A Minibinder for a Haemophilus Transcription Factor

The binder covers a largely helical surface of a Haemophilus transcription factor, where aliphatic and aromatic side chains lie among lysines, histidines and glutamates. All structures and binding outcomes here are computed rather than measured.

Target sequence, possibly a single domain: MNIIDKIKNNLINSEREGNKTAEFHYQVLINADELKDIDAEEFCQKLSLTDGYKSEFRKMIKLANHIKSKGKKII

Starting binder, 81 residues: SSEELRRKIERLRRLLEALREAAEDADDDDDDIELIKDFVDFAFDYADAIEENLEEDDARAVDIFIRIAEILYASVRRSSQ

This is the structural model for those sequences.
Amino acid sequence: MNIIDKIKNNLINSEREGNKTAEFHYQVLINADELKDIDAEEFCQKLSLTDGYKSEFRKMIKLANHIKSKGKKII
Amino acid sequence: SSEELRRKIERLRRLLEALREAAEDADDDDDDIELIKDFVDFAFDYADAIEENLEEDDARAVDIFIRIAEILYASVRRSSQ
Repeated sequence: MNIIDKIKNNLINSEREGNKTAEFHYQVLINADELKDIDAEEFCQKLSLTDGYKSEFRKMIKLANHIKSKGKKII
Repeated sequence: SSEELRRKIERLRRLLEALREAAEDADDDDDDIELIKDFVDFAFDYADAIEENLEEDDARAVDIFIRIAEILYASVRRSSQ
């Protein structure tokens, strides 16, 4: 199962519990290395997410890159 | 336990408040400082979302947010020295 499918399943489960937006930020941030080459529009299309998530995706990737530049890993 | 997770969330909130203060004292022309402020907003939203329905799986996510906040706080403090 690829990373996009894993994230999609997590968001579906979170949506049932009312936590989709929070789970989105967490999942993109912890998986940023695997998502670096994916365009925000492509990511949102594959996950059936609205346009508002595009900017949030880009922010989480930028944040992950900033953390990495400090020589640290999130996990 | 729910009490342990609640204490972790309280720790995260205090750390986020400290991080926000440090970022506001820093040079606001710095793109990295803007990213840190955005992180603080996301992390507060995350804490709010899970506090209403605490689950054991949330503890890992809270630990990760605490770790990130610590890394960012040290980064801001180092640049201000």

The binder's second helix lays L35, F39 and F42 against target K62, L63 and M60, respectively. Its third helix meets target Y26 through A61, I64 and F65. Each trial alters the parent, meaning the best design so far, and replacements carry forward only when they improve on it.

In trial 1, L35→Y + E55→R is predicted to bind worse than the parent. The tyrosine adds a hydrogen bond to target K62, and the loop arginine removes a like-charge pairing with target E17. Both look favorable, but binder I71 loses target I67, which may offset them.

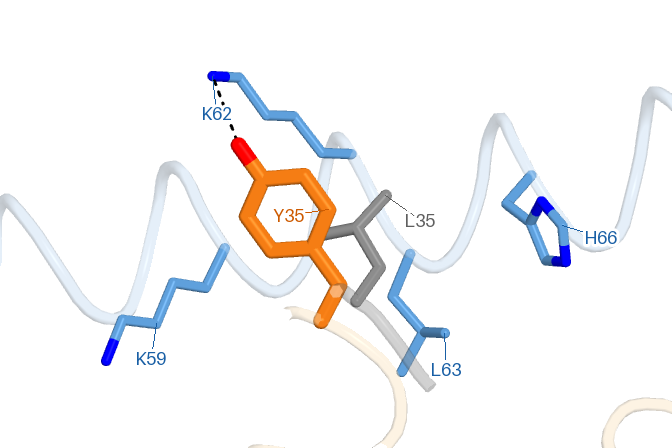
L35→Y, with the old side chain gray, the new one orange, and target K59, K62, L63 and H66 blue. In every panel, a dashed line is a polar contact in that particular model; some don't hold up in repeat predictions, and the text doesn't count them.

Trial 2, L35→Y + D38→Q, scores far below the parent. The original second-helix residues rest on target K62 and K59, but the variant cannot be placed reliably, so no new contacts explain the drop.

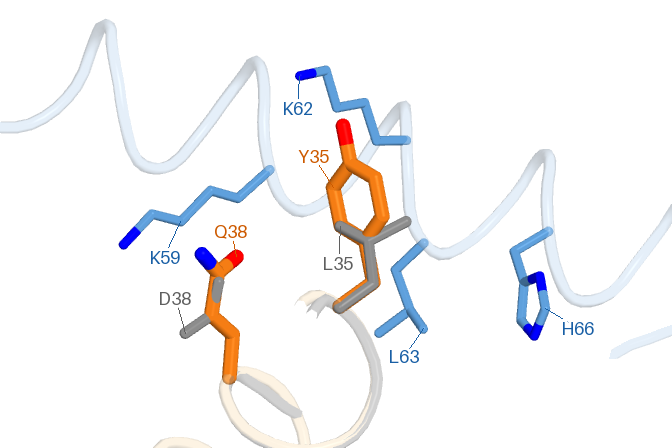
L35→Y + D38→Q, laid onto the parent's pose beside target K59, K62, L63 and H66.

With D38→G + A61→L, trial 3 is expected to be a much weaker binder. Contacts with target K59 and Y26 give way to an uncertain pose. Glycine may destabilize the helix, or leucine may crowd the target's tyrosine.

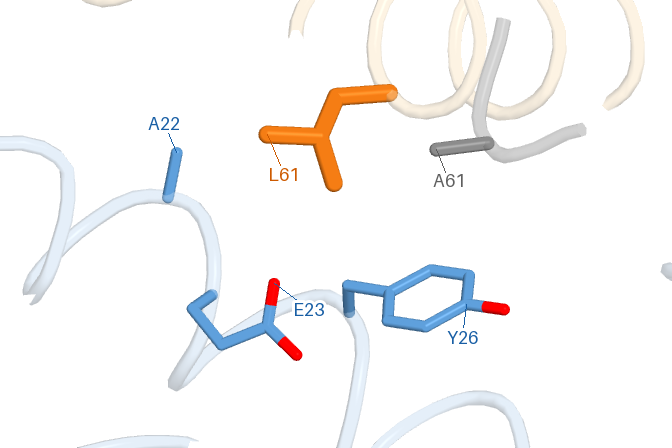
A61→L near target A22, E23 and Y26.

Trial 4 makes I64→V + S75→E and is predicted to bind better, becoming the parent. The smaller valine still meets target Y26 and I30. Farther along the third helix, serine merely lies against target K70, whereas glutamate forms a salt bridge with it and a hydrogen bond to target H66. This polar pairing plausibly helps, though the replacements are not tested separately.

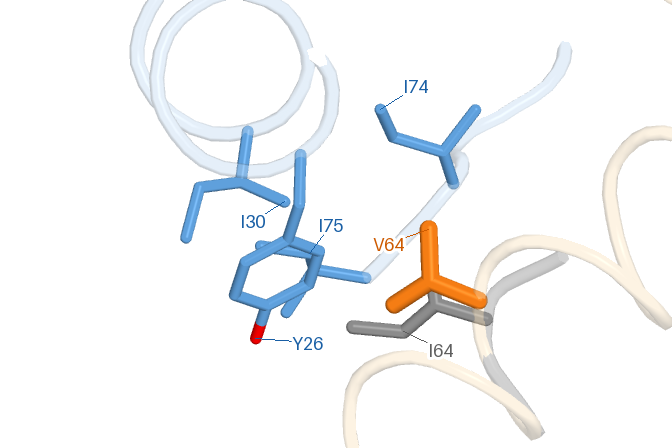
I64→V among target Y26, I30, I74 and I75.

F39→Y + L72→F, in trial 5, scores about level with the parent. Either ring at binder position 39 meets target L63. F72 settles against target L63, H66 and I67, where leucine makes only glancing contact, yet the extra packing brings no evident benefit.

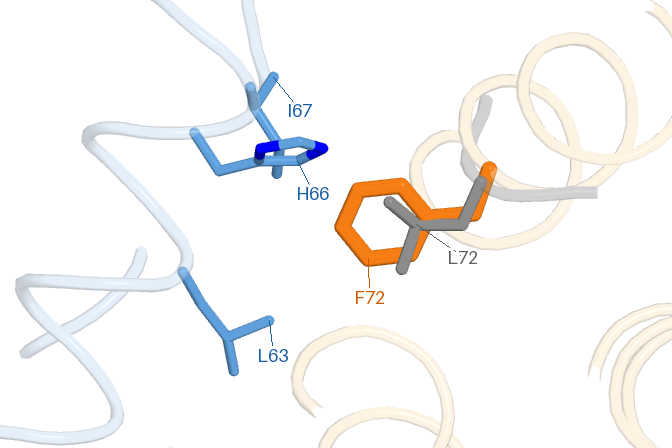
L72→F beside target L63, H66 and I67.

Trial 6, D38→F alone, scores above the parent and is kept. Aspartate only grazes target K59, while phenylalanine lies across target E56, K59 and M60. The ring probably gains by covering methionine and the hydrocarbon stems of the charged residues, which offer nonpolar surface despite their charged tips.

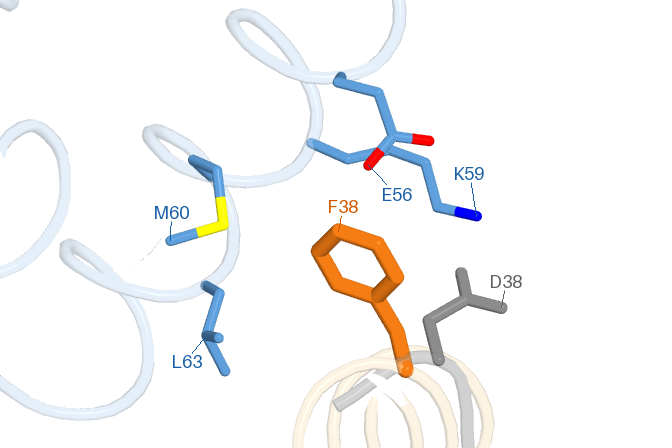
D38→F with target E56, K59, M60 and L63.

In trial 7, D32→H + L72→R is predicted to bind far worse. The binder adopts a different pose, and its position 32 loses the hydrogen bond to target H66. Position 72 leaves target H66 and I67 for a salt bridge with target E23 and contact with Y26. A new ion pair evidently need not compensate for a rearranged interface.

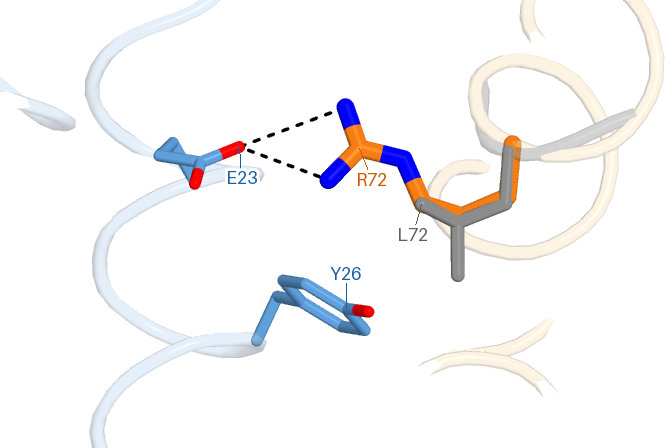
L72→R near target E23 and Y26, with the parent laid onto the new pose.

Trial 8, D58→M, leaves predicted binding essentially unchanged. Neither side chain at this third-helix position keeps a lasting contact with the target.

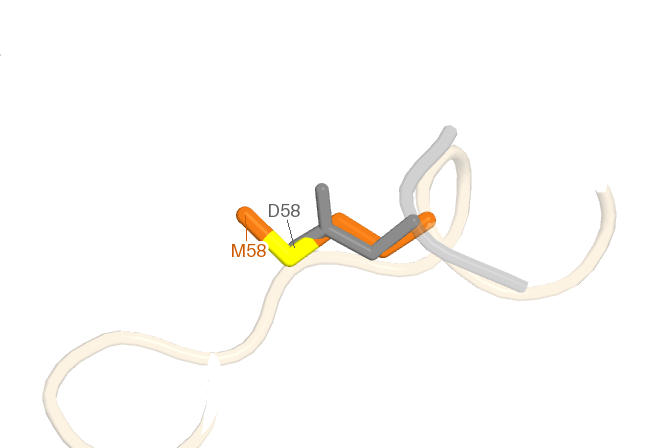
D58→M, with no target residue near enough to draw.

Trial 9 combines Y46→D + I68→A and is expected to be a stronger binder, so both carry forward. Aspartate retains tyrosine's contact with target A22 and adds a hydrogen bond to target H25, a natural partner for a carboxylate. Alanine gives up most of isoleucine's packing against target L29, I67 and I74. Binder I50 and N53 now reach target A22 and N19, respectively, suggesting that the smaller side chains let the helices settle differently. Binder D58 also comes near the like-charged target E23.

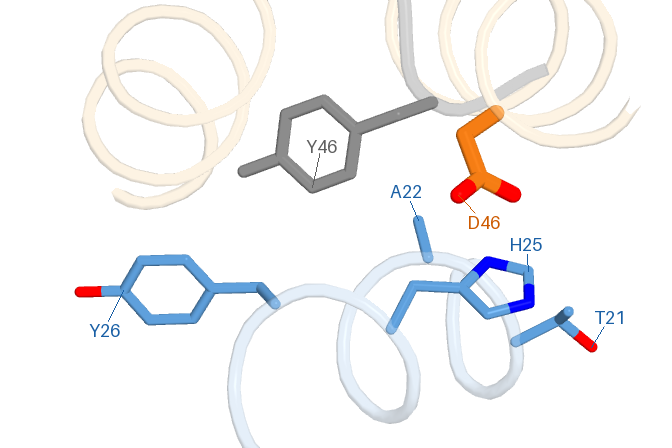
Y46→D beside target T21, A22, H25 and Y26.

E55→N + R67→K scores about the same as the parent in trial 10. Asparagine removes the like charge near target E17. Lysine keeps target I74 but lacks arginine's hydrogen bond to the backbone of target K73. These effects may be small, or may cancel.

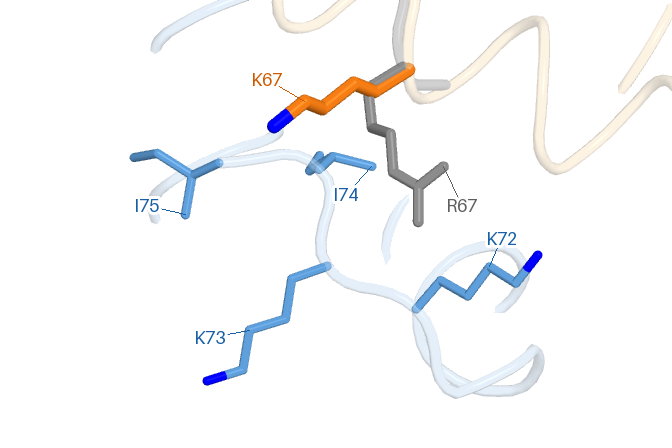
R67→K alongside target K72, K73, I74 and I75.

Trial 11, E55→K + R60→F, is predicted to bind about as well as the parent. The two positions keep their respective partners, target E17 and Y26. Even charge reversal brings no net gain, suggesting that repulsion at the binder's loop costs little.

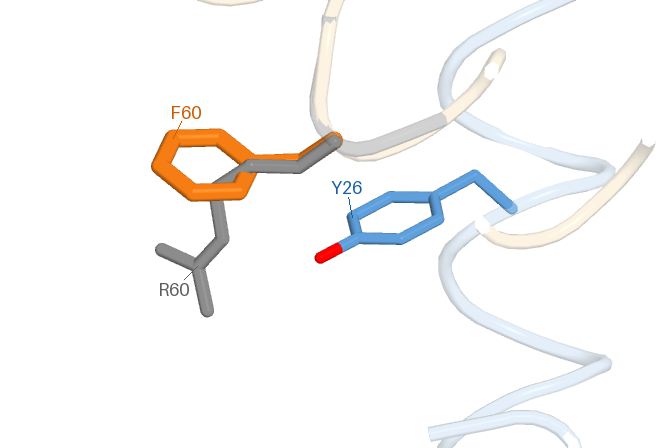
R60→F beside target Y26.

For trial 12, R60→L + E75→Y, the prediction is weaker binding. Leucine preserves contact with target Y26. Tyrosine still lies against target H66 and K70 but forfeits the hydrogen bond and salt bridge, a likely source of the decline.

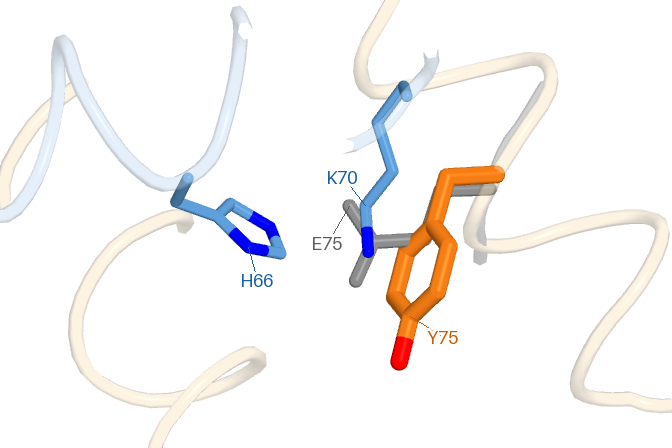
E75→Y with target H66 and K70.

Trial 13 introduces V64→W + A68→L and scores far below the parent. Tryptophan keeps target Y26 and I30 but loses I74, while leucine reaches target L29 and I67. Binder F65 loses target L29, and binder R67 parts from target K73 and I74. The added bulk may wedge the third helix away from the target's loop.

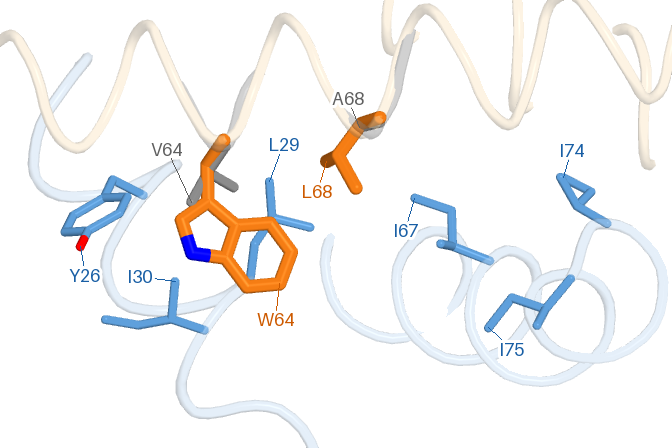
V64→W + A68→L among target Y26, L29, I30, I67 and I74.

In trial 14, E55→H + E75→D makes no appreciable difference to predicted binding. Histidine stays against target E17. The shorter aspartate loses target H66 but preserves the salt bridge to target K70, suggesting that charge matters more here than the hydrogen bond.

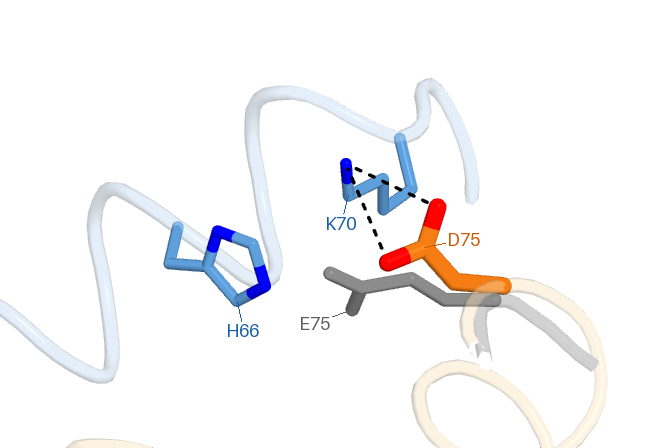
E75→D near target H66 and K70.

Trial 15, D32→S + I50→S, scores on a par with the parent. Contact with target H66 fades at binder position 32, and contact with target A22 disappears at position 50. These outlying second-helix contacts appear dispensable.

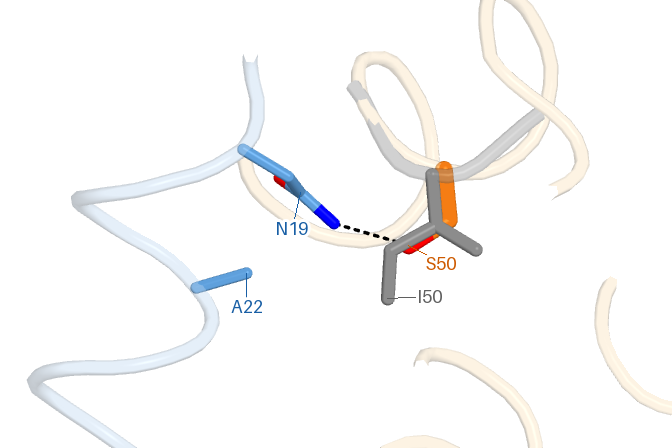
I50→S near target N19 and A22.

F38→L + D46→N, in trial 16, is expected to give a much weaker binder. Leucine retains target K59 but misses E56 and M60. Neutral asparagine stays on target A22 without the hydrogen bond to target H25. Either loss could account for the result.

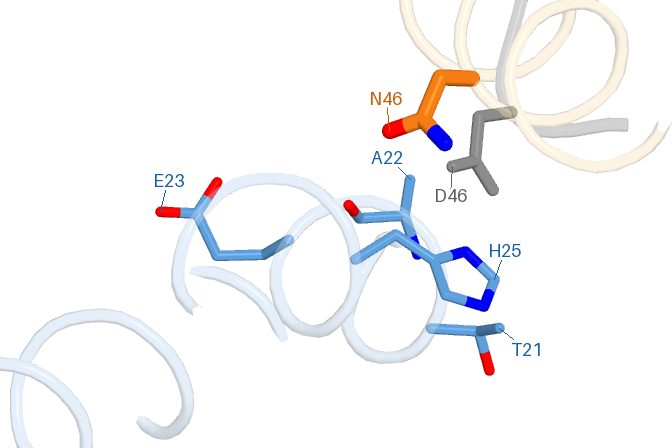
D46→N with target T21, A22, E23 and H25.

Trial 17, L35→F + F42→M, is predicted to bind far worse. Both positions lose target L63, and position 35 also loses target H66. The side chains remain hydrophobic, so their shape is probably what matters.

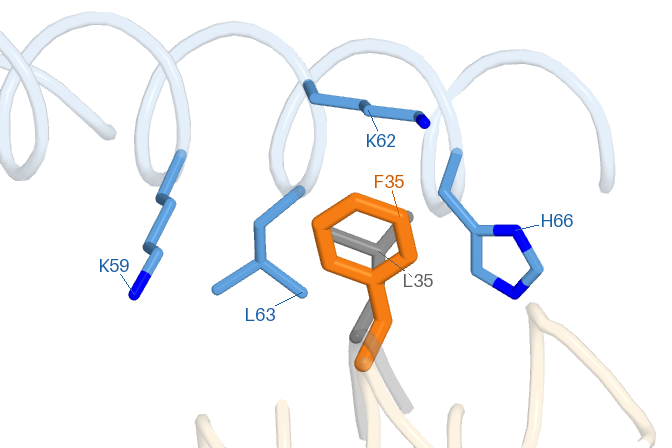
L35→F beside target K59, K62, L63 and H66.

In trial 18, D46→E + V64→I scores far below the parent. Each side chain grows by one carbon. Glutamate still hydrogen-bonds to target H25, though with less packing, and isoleucine keeps valine's partners. However, binder I50, R60 and F65 lose target A22, Y26 and H25, respectively, as if the longer residues held the surfaces apart.

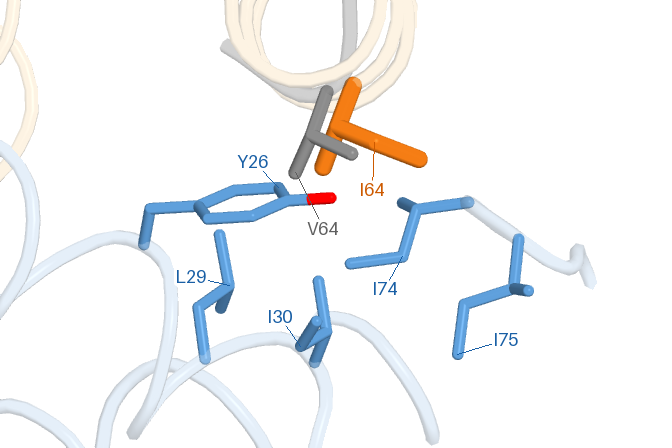
V64→I among target Y26, L29, I30, I74 and I75.

Trial 19, D58→M + A61→V, is predicted to bind better and becomes the parent. Methionine trades aspartate's hydrogen bond to target N19 for packing and removes the like charge near target E23. Valine offers target Y26 more nonpolar surface than alanine does. D58→M has no evident effect in trial 8, but position 58 is not engaged in that parent, so the gain cannot be assigned to valine alone.

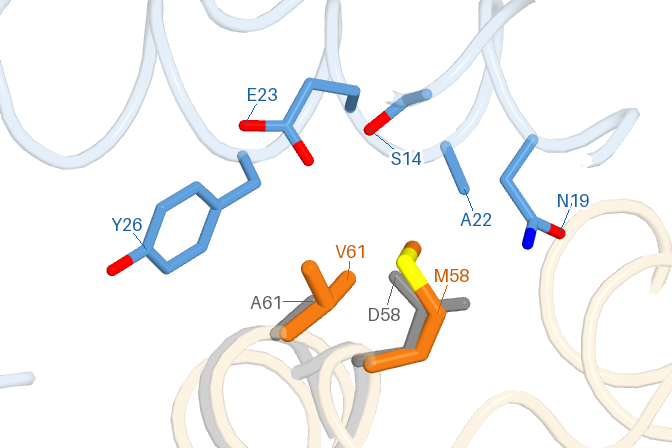
D58→M + A61→V near target S14, N19, A22, E23 and Y26.

The best design carries D38→F + Y46→D + D58→M + A61→V + I64→V + I68→A + S75→E. It is predicted to bind far better than the starting binder, with a confidently modelled interface.

Final sequence: SSEELRRKIERLRRLLEALREAAEDADDDDDDIELIKFFVDFAFDDADAIEENLEEDMARVVDVFIRAAEILYAEVRRSSQ

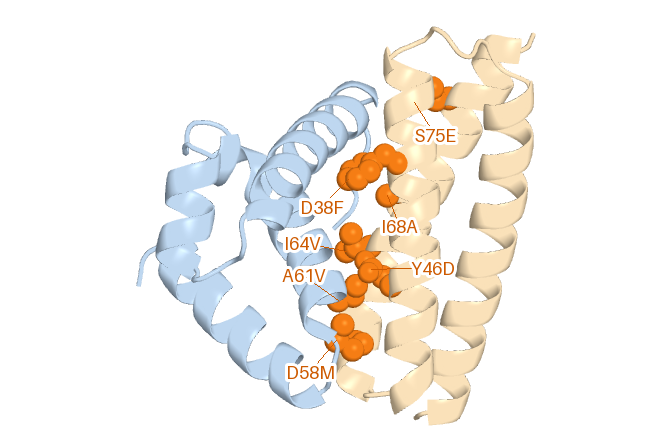
The final complex, with the target pale blue, the binder pale orange, and side chains that differ from the start as orange spheres.

The predictions favor a closely fitted hydrophobic center with acidic residues toward its edges. On the binder's second helix, L35, F39 and F42 cover target L63, while the ring of F38 spans target E56, K59 and M60. On the third, compact valines at 61 and 64 meet target Y26, with alanine at 68. A short acid at binder position 46 suits target H25, and either acid at 75 suits target K70. Binder positions 50 and 55 appear tolerant.

The predictions disfavor designs with aromatics at binder position 35, small or polar residues at 38, asparagine or glutamate at 46, added bulk at 64 and 68, arginine at 72, or no negative charge at 75. Apart from the benefit of F38, these preferences are inferred from paired replacements.